The binder covers a surface of strands and loops, rich in proline and aliphatic side chains, on an Ig-like domain of Protogenin A from zebrafish (Danio rerio).

The target sequence is: STFTQQPASIIVMEGSVARFTCKITATPPPIITWEFNRVTLPLATERITVLPSGVLQIQGVEQRDAGSYRCVAANIVSRRRSTEATLT

The starting binder, a nanobody (VHH), is: QVQLVESGGGLVQAGGSLRLSCAASGSISNIYDMGWYRQAPGKQRELVAAIARNGATAYGDFVKGRFTISRGNAKNTVYLQMNSLSVEDTAVYYCAALALTGTGIIDTYWGQGTQVTVSS

This is the structural model for those sequences.
């Protein structure tokens, strides 16, 4: 399996919405999760959600959200990590 | 806590068949993939078969059409029909599931394994 789209670094204003996307082709189709500064993010919190599409959405961006993000594509066969993308 | 319980293993003569079953239980919010791995003494654990919620399957190259994975209607149970068994299929067979627990984290959970022994 190989990522067909890596996440891209973004610059967003405090209080706005940030979104990160990655795409990968694998069999079985993978589940997308995300890491922030190499720590696994839960699928949903009050402000941060991994959408069904795999997109990471951060609402009401705060300065503490700045850092490094990468997606993790997992199925029962393998687990693969994308390149890192920053939020500034 | 996720528990996977395998059954159906045992001793079978070469050329014979076995059907393995696995049921998942515990504090599970969602199960995505289920499947089977095997490990023979002195060898690395290897994929036998996997099946996604949508029914998509993947098989190890050594299977060569001899095994079929299927999933129960409730999606918490997986089966492996093993036909045309040979001595090389002797191994411990482990059930595996990619699952979401109440902590919001997705991980792979493993059963304790069931022995399959194929005699010549």
């Amino acid at each position: 399996s190989t990522f067909t789209q890596q996440p891209a670094s973004i610059i967003v204003m405090e209080g706005s919405v940030a979104r990160f996307t990655c795409k990968i082709t694998a069999t079985p189709p993978p589940i997308i999760t995300w890491e922030f500064n190499r720590v696994t993010l839960p699928l949903a919190t009050e402000r941060i959600t991994v959408l069904p599409s795999g997109v990471l959405q951060i609402q009401g961006v705060e300065q503490r959200d700045a850092g490094s993000y990468r997606c993790v594509a997992a199925n029962i066969v393998s687990r693969r990590r994308s390149t890192e993308a920053t939020l500034t | 806590q996720v528990q996977l319980v395998e059954s159906g293993g045992g001793l079978v003569q070469a050329g014979g068949s076995l059907r393995l079953s696995c049921a998942a239980s515990g504090s599970i919010s969602n199960i995505y993939d289920m499947g089977w791995y095997r490990q023979a003494p002195g060898k690395q654990r290897e994929l036998v078969a996997a099946i996604a919620r949508n029914g998509a399957t993947a098989y190890g190259d050594f299977v060569k059409g001899r095994f079929t994975i299927s999933r129960g209607n409730a999606k918490n149970t997986v089966y492996l029909q093993m036909n045309s068994l040979s001595v090389e299929d002797t191994a411990v067979y482990y059930c595996a599931a990619l699952a979401l627990t109440g902590t919001g984290i997705i991980d792979t959970y493993w059963g304790q394994g069931t022995q399959v022994t194929v005699s010549s």

Numbering runs sequentially along each chain and follows no antibody scheme. All structures and outcomes come from computational prediction, and none is measured in a laboratory.

In the starting model, binder D33, Y37, L47, A96 and L98 gather around target N75, I76 and V77, where a strand runs into a loop. Binder D33 and A50 meet target P28, and binder Y32 lies against target I31. The CDR3 loop also reaches target T33 and L43, and its D107 forms a salt bridge with target R79. Each design is made from the best one so far, the incumbent, and compared with it.

The first design carries G35N, which adds an amide side chain in CDR1 where glycine only grazes target I76. Scoring G35N suggests much poorer binding to the target. No reliable pose emerges, so new contacts cannot be assigned, but there may be too little room for a side chain beside the target loop.

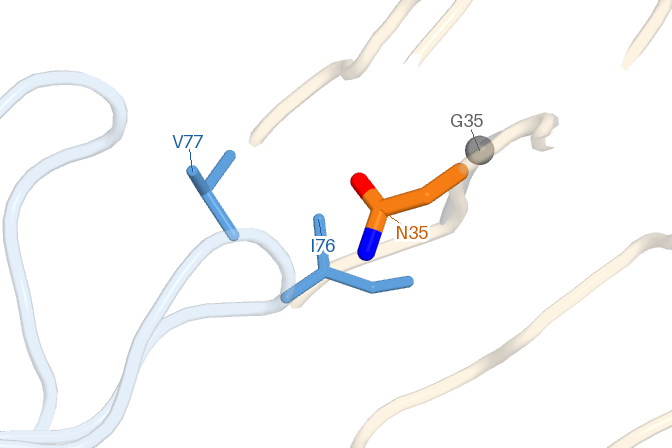
G35N is laid onto the earlier design's pose, with the old residue in gray, the new side chain in orange and target I76 and V77 in blue. The close-ups each come from a single predicted structure, whose polar contacts are dashed; the text goes by what most predictions agree on, which may be fewer bonds.

L98Y replaces a CDR3 leucine that rests on target N75. Predicted binding stays about where it was, and the starting design remains the incumbent. The tyrosine contacts target I31, A74, N75 and I76, and binder I105 reaches target P42. However, binder D33 leaves target P28 and N75, and the salt bridge to target R79 opens, so gains and losses plausibly cancel.

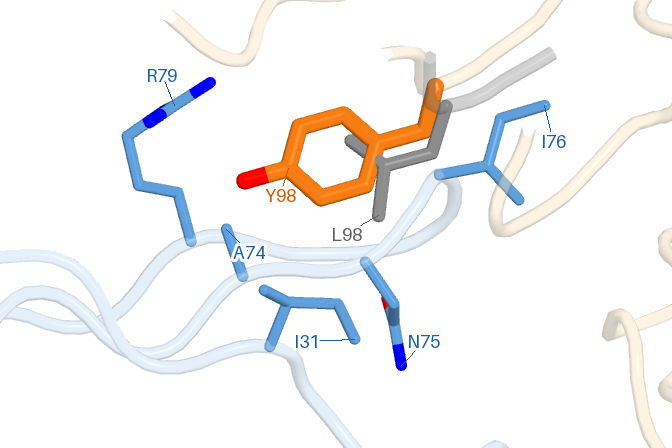
L98Y is shown with target I31, A74, N75, I76 and R79.

A58V enlarges a CDR2 alanine at the fringe of target T27 and P28. The predicted consequence is strengthened binding, and this design becomes the incumbent. The valine only brushes target T27 and V77, so the contacts do not explain the gain. A modestly larger nonpolar group may simply suit the space between these loops.

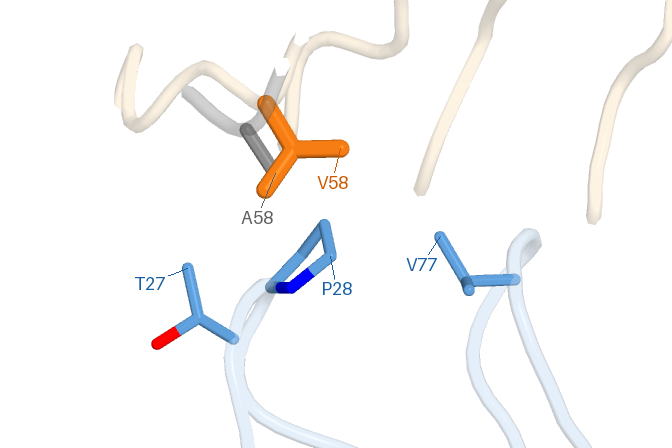
A58V is shown beside target T27, P28 and V77.

L98W puts tryptophan in place of the leucine lying against target N75. Scoring this mutation suggests poorer binding, and it is not kept. The tryptophan contacts target A74, N75 and I76 and hydrogen bonds to the backbone of target A74. Accommodating so large a ring may cost more than these interactions return.

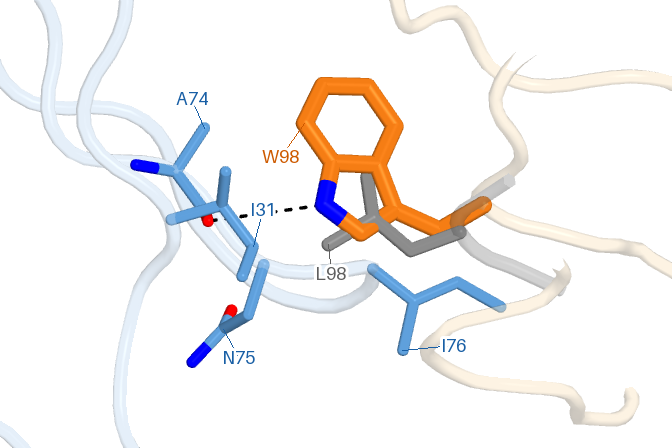
L98W appears with target I31, A74, N75 and I76.

D33F changes a CDR1 aspartate that contacts target P28, N75 and I76 and hydrogen bonds to the backbone of target I76. With D33F, predicted binding goes down sharply. The complex has no dependable pose. Phenylalanine adds bulk, removes the charge and cannot make the side-chain hydrogen bond, and any of these could contribute.

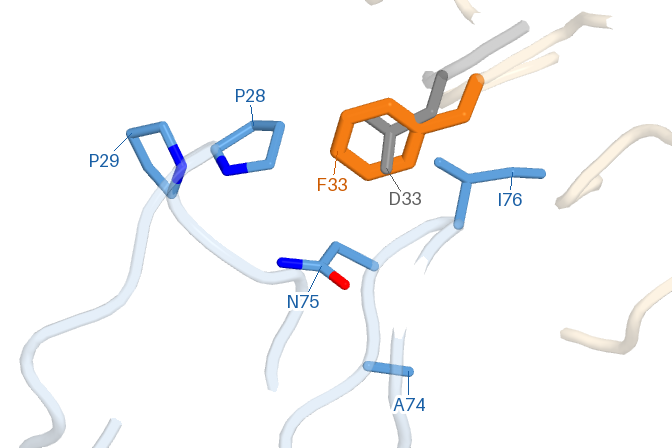
D33F is shown with target P28, P29, A74, N75 and I76.

D33Y exchanges the same aspartate, bonded to the backbone of target I76, for a ring bearing a hydroxyl. The computed consequence is greatly weakened binding. The pose is again uncertain, and a hydroxyl at the end of a long ring is apparently no substitute for a compact carboxylate.

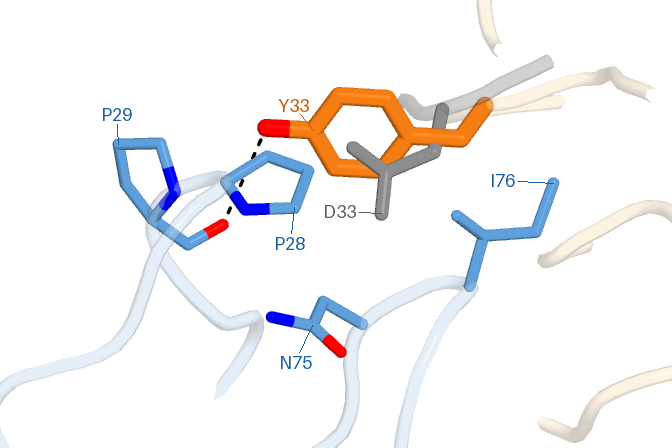
D33Y is shown with target P28, P29, N75 and I76.

L98I keeps the size of the leucine that meets target N75 but moves its branch point nearer the backbone. Scoring L98I suggests better binding, and the mutation joins A58V in the incumbent. The isoleucine contacts target I31, A74, N75 and I76. Binder L100 gains target I31, binder I106 trades target L43 for A74, and the backbone hydrogen bond with target L43 passes from binder G104 to G102. The β-branched side chain probably both fits locally and helps CDR3 settle differently.

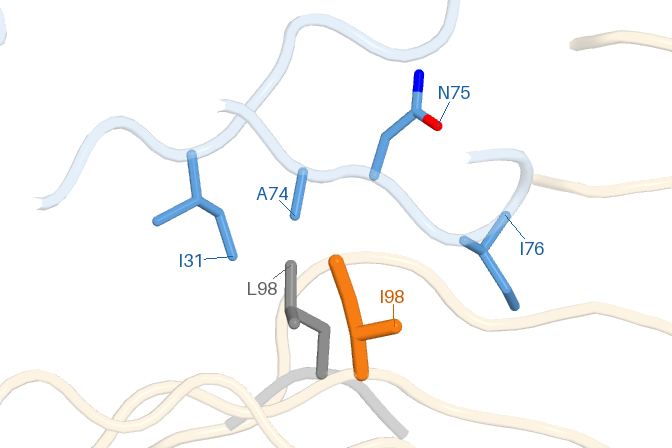
L98I appears among target I31, A74, N75 and I76.

V58W places a large aromatic group in CDR2, where the incumbent's valine now sits against target P28. Modelled binding falls steeply, and valine stays. The tryptophan spreads over target T27, P28 and P29, but binder D33 loses target P28 and binder L100 loses target I31. CDR3 regains earlier contacts, including the G104 bond to target L43 and the salt bridge to target R79. The ring seems to shift the binder away from its preferred seating.

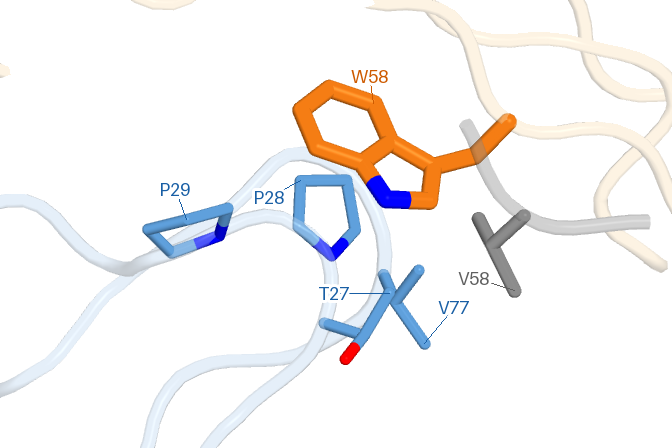
V58W is shown with target T27, P28, P29 and V77.

G104S adds a small polar side chain to a CDR3 glycine that skims target T33 and the target loop from T40 to L43. The expected consequence is much weaker binding. The serine meets target P42, but the bond between binder G102 and target L43 disappears, binder L100 leaves target I31, and binder I106 returns from target A74 to L43. Glycine may permit a backbone shape that serine disfavors.

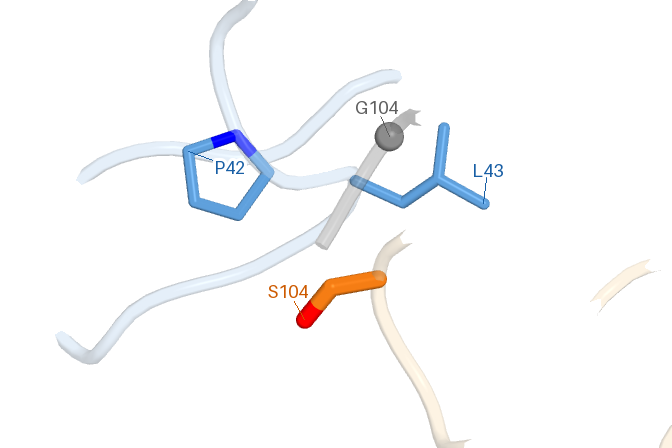
G104S is shown with target P42 and L43, with the old binder laid onto the new pose.

D33N removes the charge, while largely keeping the shape, of an aspartate that now contacts target P28 and I76 and bonds to the latter's backbone. Scoring D33N points to far poorer binding. The asparagine retains the hydrogen bond and the contact with target P28 but no longer packs against target I76, while binder V58 gains target T27. These small changes hardly account for so large a drop, which suggests that the charge itself matters, perhaps by strengthening the hydrogen bond.

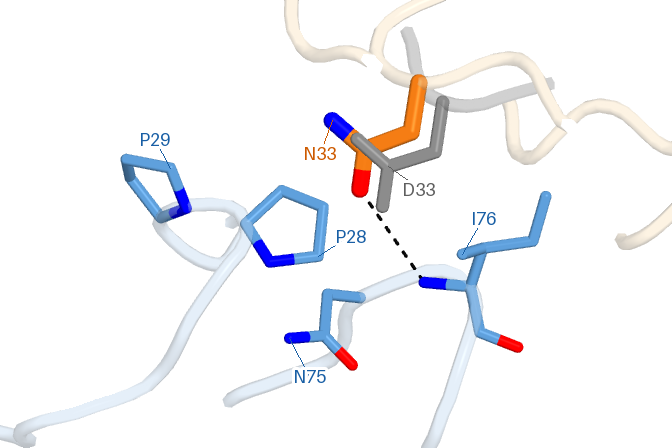
D33N appears with target P28, P29, N75 and I76.

T101Y replaces a CDR3 threonine that has only glancing contact with target L43. With this mutation predicted binding goes up, and the incumbent now carries A58V, L98I and T101Y. The tyrosine is just as peripheral to target L43, so the contacts leave the gain unexplained. An indirect effect on loop conformation is possible.

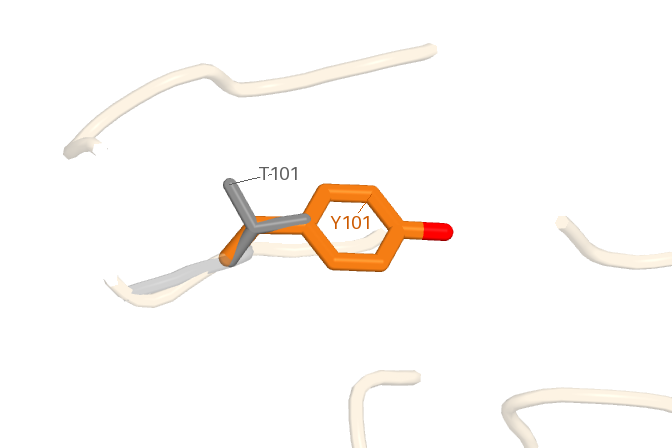
T101Y is shown alone, with no target residue near enough to be drawn.

T103S removes a methyl group from a CDR3 threonine lying loosely along target T40, L41, P42 and L43. The predicted consequence is essentially preserved binding, and the incumbent is unchanged. Serine lies just as loosely along that loop, so the methyl group probably contributes little.

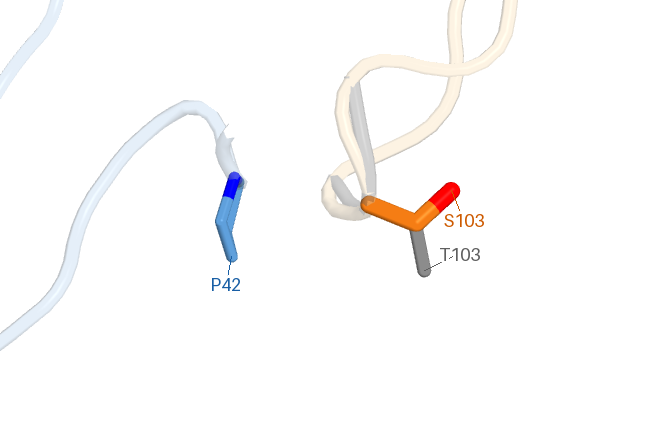
T103S is shown next to target P42.

V58G strips away the CDR2 side chain that rests on target P28. Scoring V58G suggests much poorer binding. Glycine makes only a faint contact with target T27. Binder L47 and A50 pick up target V77 and P28, respectively, while binder D33 loses target P28. Taken with alanine and tryptophan, this result implies that the position favors a nonpolar side chain of intermediate size.

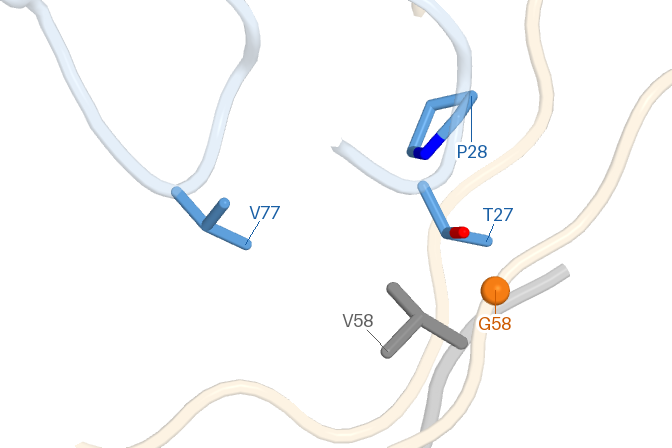
V58G appears with target T27, P28 and V77.

G35D introduces a carboxylate at the CDR1 glycine on the edge of target I76. Computed binding drops a long way, and no trustworthy pose is obtained. Because neutral asparagine fares similarly, crowding is a likelier shared cause than charge, although the cost of burying a polar group would also fit both variants.

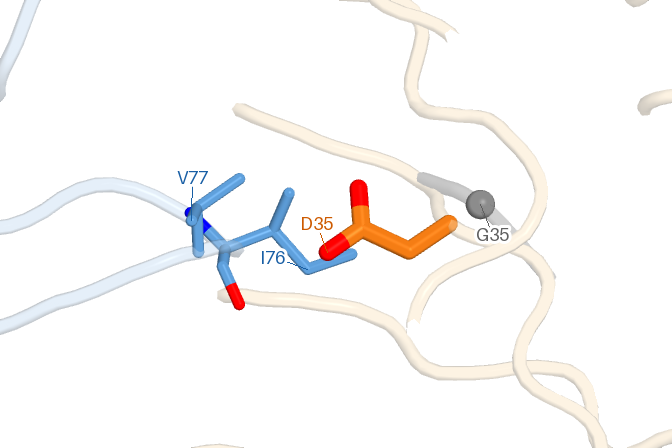
G35D is laid onto the earlier design's pose, beside target I76 and V77.

D33Y is now tested alongside L98I and T101Y, in an incumbent whose aspartate contacts target P28 and I76 and bonds to the latter's backbone. The modelled consequence is weakened binding, by a smaller margin than in the earlier background. This time a pose forms, with tyrosine against target P28, N75 and I76. Binder Y37 now leans on target I76 and V77, and binder L47 on target P28, but neither Y33 nor Y37 of the binder hydrogen bonds to the target I76 backbone. The added packing apparently does not repay the lost polar interactions.

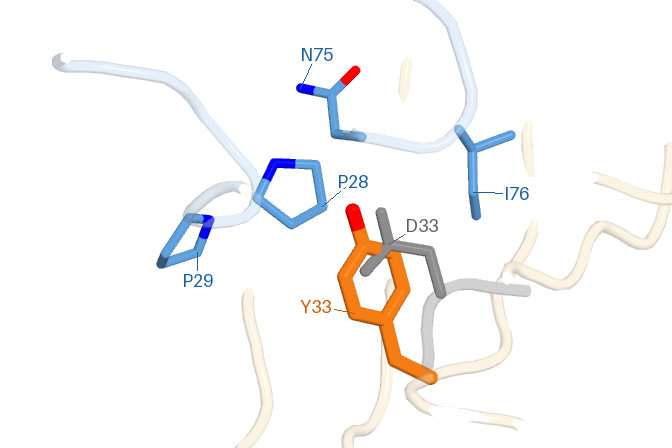
D33Y in this background is shown with target P28, P29, N75 and I76.

L100H puts a polar ring in place of a CDR3 leucine that spans target I31 and L43. Scoring L100H indicates far poorer predicted binding. Histidine keeps only target L43, whose backbone hydrogen bond moves from binder G102 to T103. Binder I106 loses target A74, binder D33 trades target P28 for N75, and binder A50 gains target I76. Histidine probably bridges the aliphatic side chains less well, letting the interface slip.

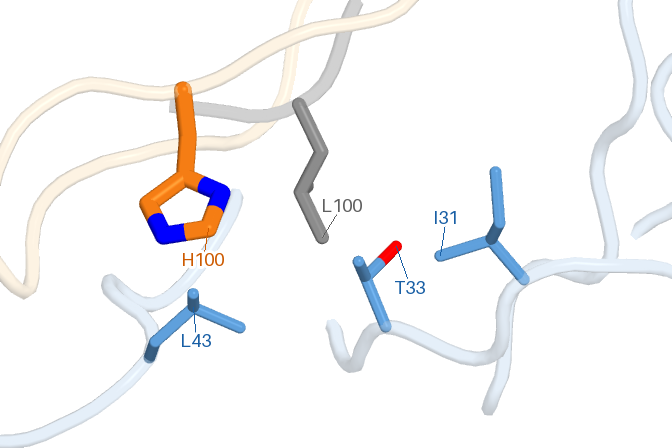
L100H is shown with target I31, T33 and L43.

The best design overall carries A58V, L98I and T101Y. Its interface is modelled with confidence, and it is predicted to bind far better than the starting design.

Its sequence is: QVQLVESGGGLVQAGGSLRLSCAASGSISNIYDMGWYRQAPGKQRELVAAIARNGATVYGDFVKGRFTISRGNAKNTVYLQMNSLSVEDTAVYYCAAIALYGTGIIDTYWGQGTQVTVSS

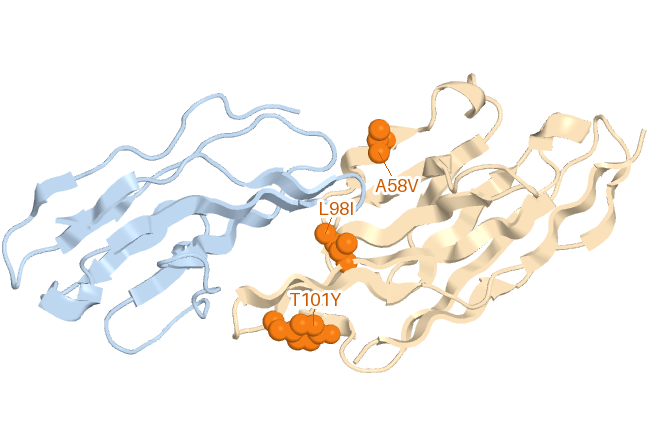
The whole final complex is shown with the target in pale blue, the binder in pale orange and the side chains introduced by A58V, L98I and T101Y as orange spheres.

Against this target, the predictions favor a binder that holds the backbone of target I76 through hydrogen bonds from D33 and Y37 and packs beside it with A96 and I98. Aspartate outranks every replacement tried at binder position 33, including asparagine. Nearby surfaces favor medium-sized aliphatic side chains: valine at binder position 58 against target P28, isoleucine at 98 against target N75 and I76, and leucine at 100 across target I31 and L43. Binder Y32 on target I31 and binder I106 on target T33, A74 and R79 also form part of the interface, though, like binder Y37 and A96, they are not varied here.

In CDR3, the favored arrangement keeps glycine at 104 and pairs the backbone of G102 with target L43. Tyrosine is preferred to threonine at binder position 101 for reasons the contacts do not reveal, and position 103 accepts serine or threonine. The predictions disfavor asparagine or aspartate in place of binder G35, aromatic rings at 33, tryptophan at 58 or 98, glycine at 58 and histidine at 100. They do not reward extra local contact for its own sake, particularly when it displaces interactions elsewhere in the interface.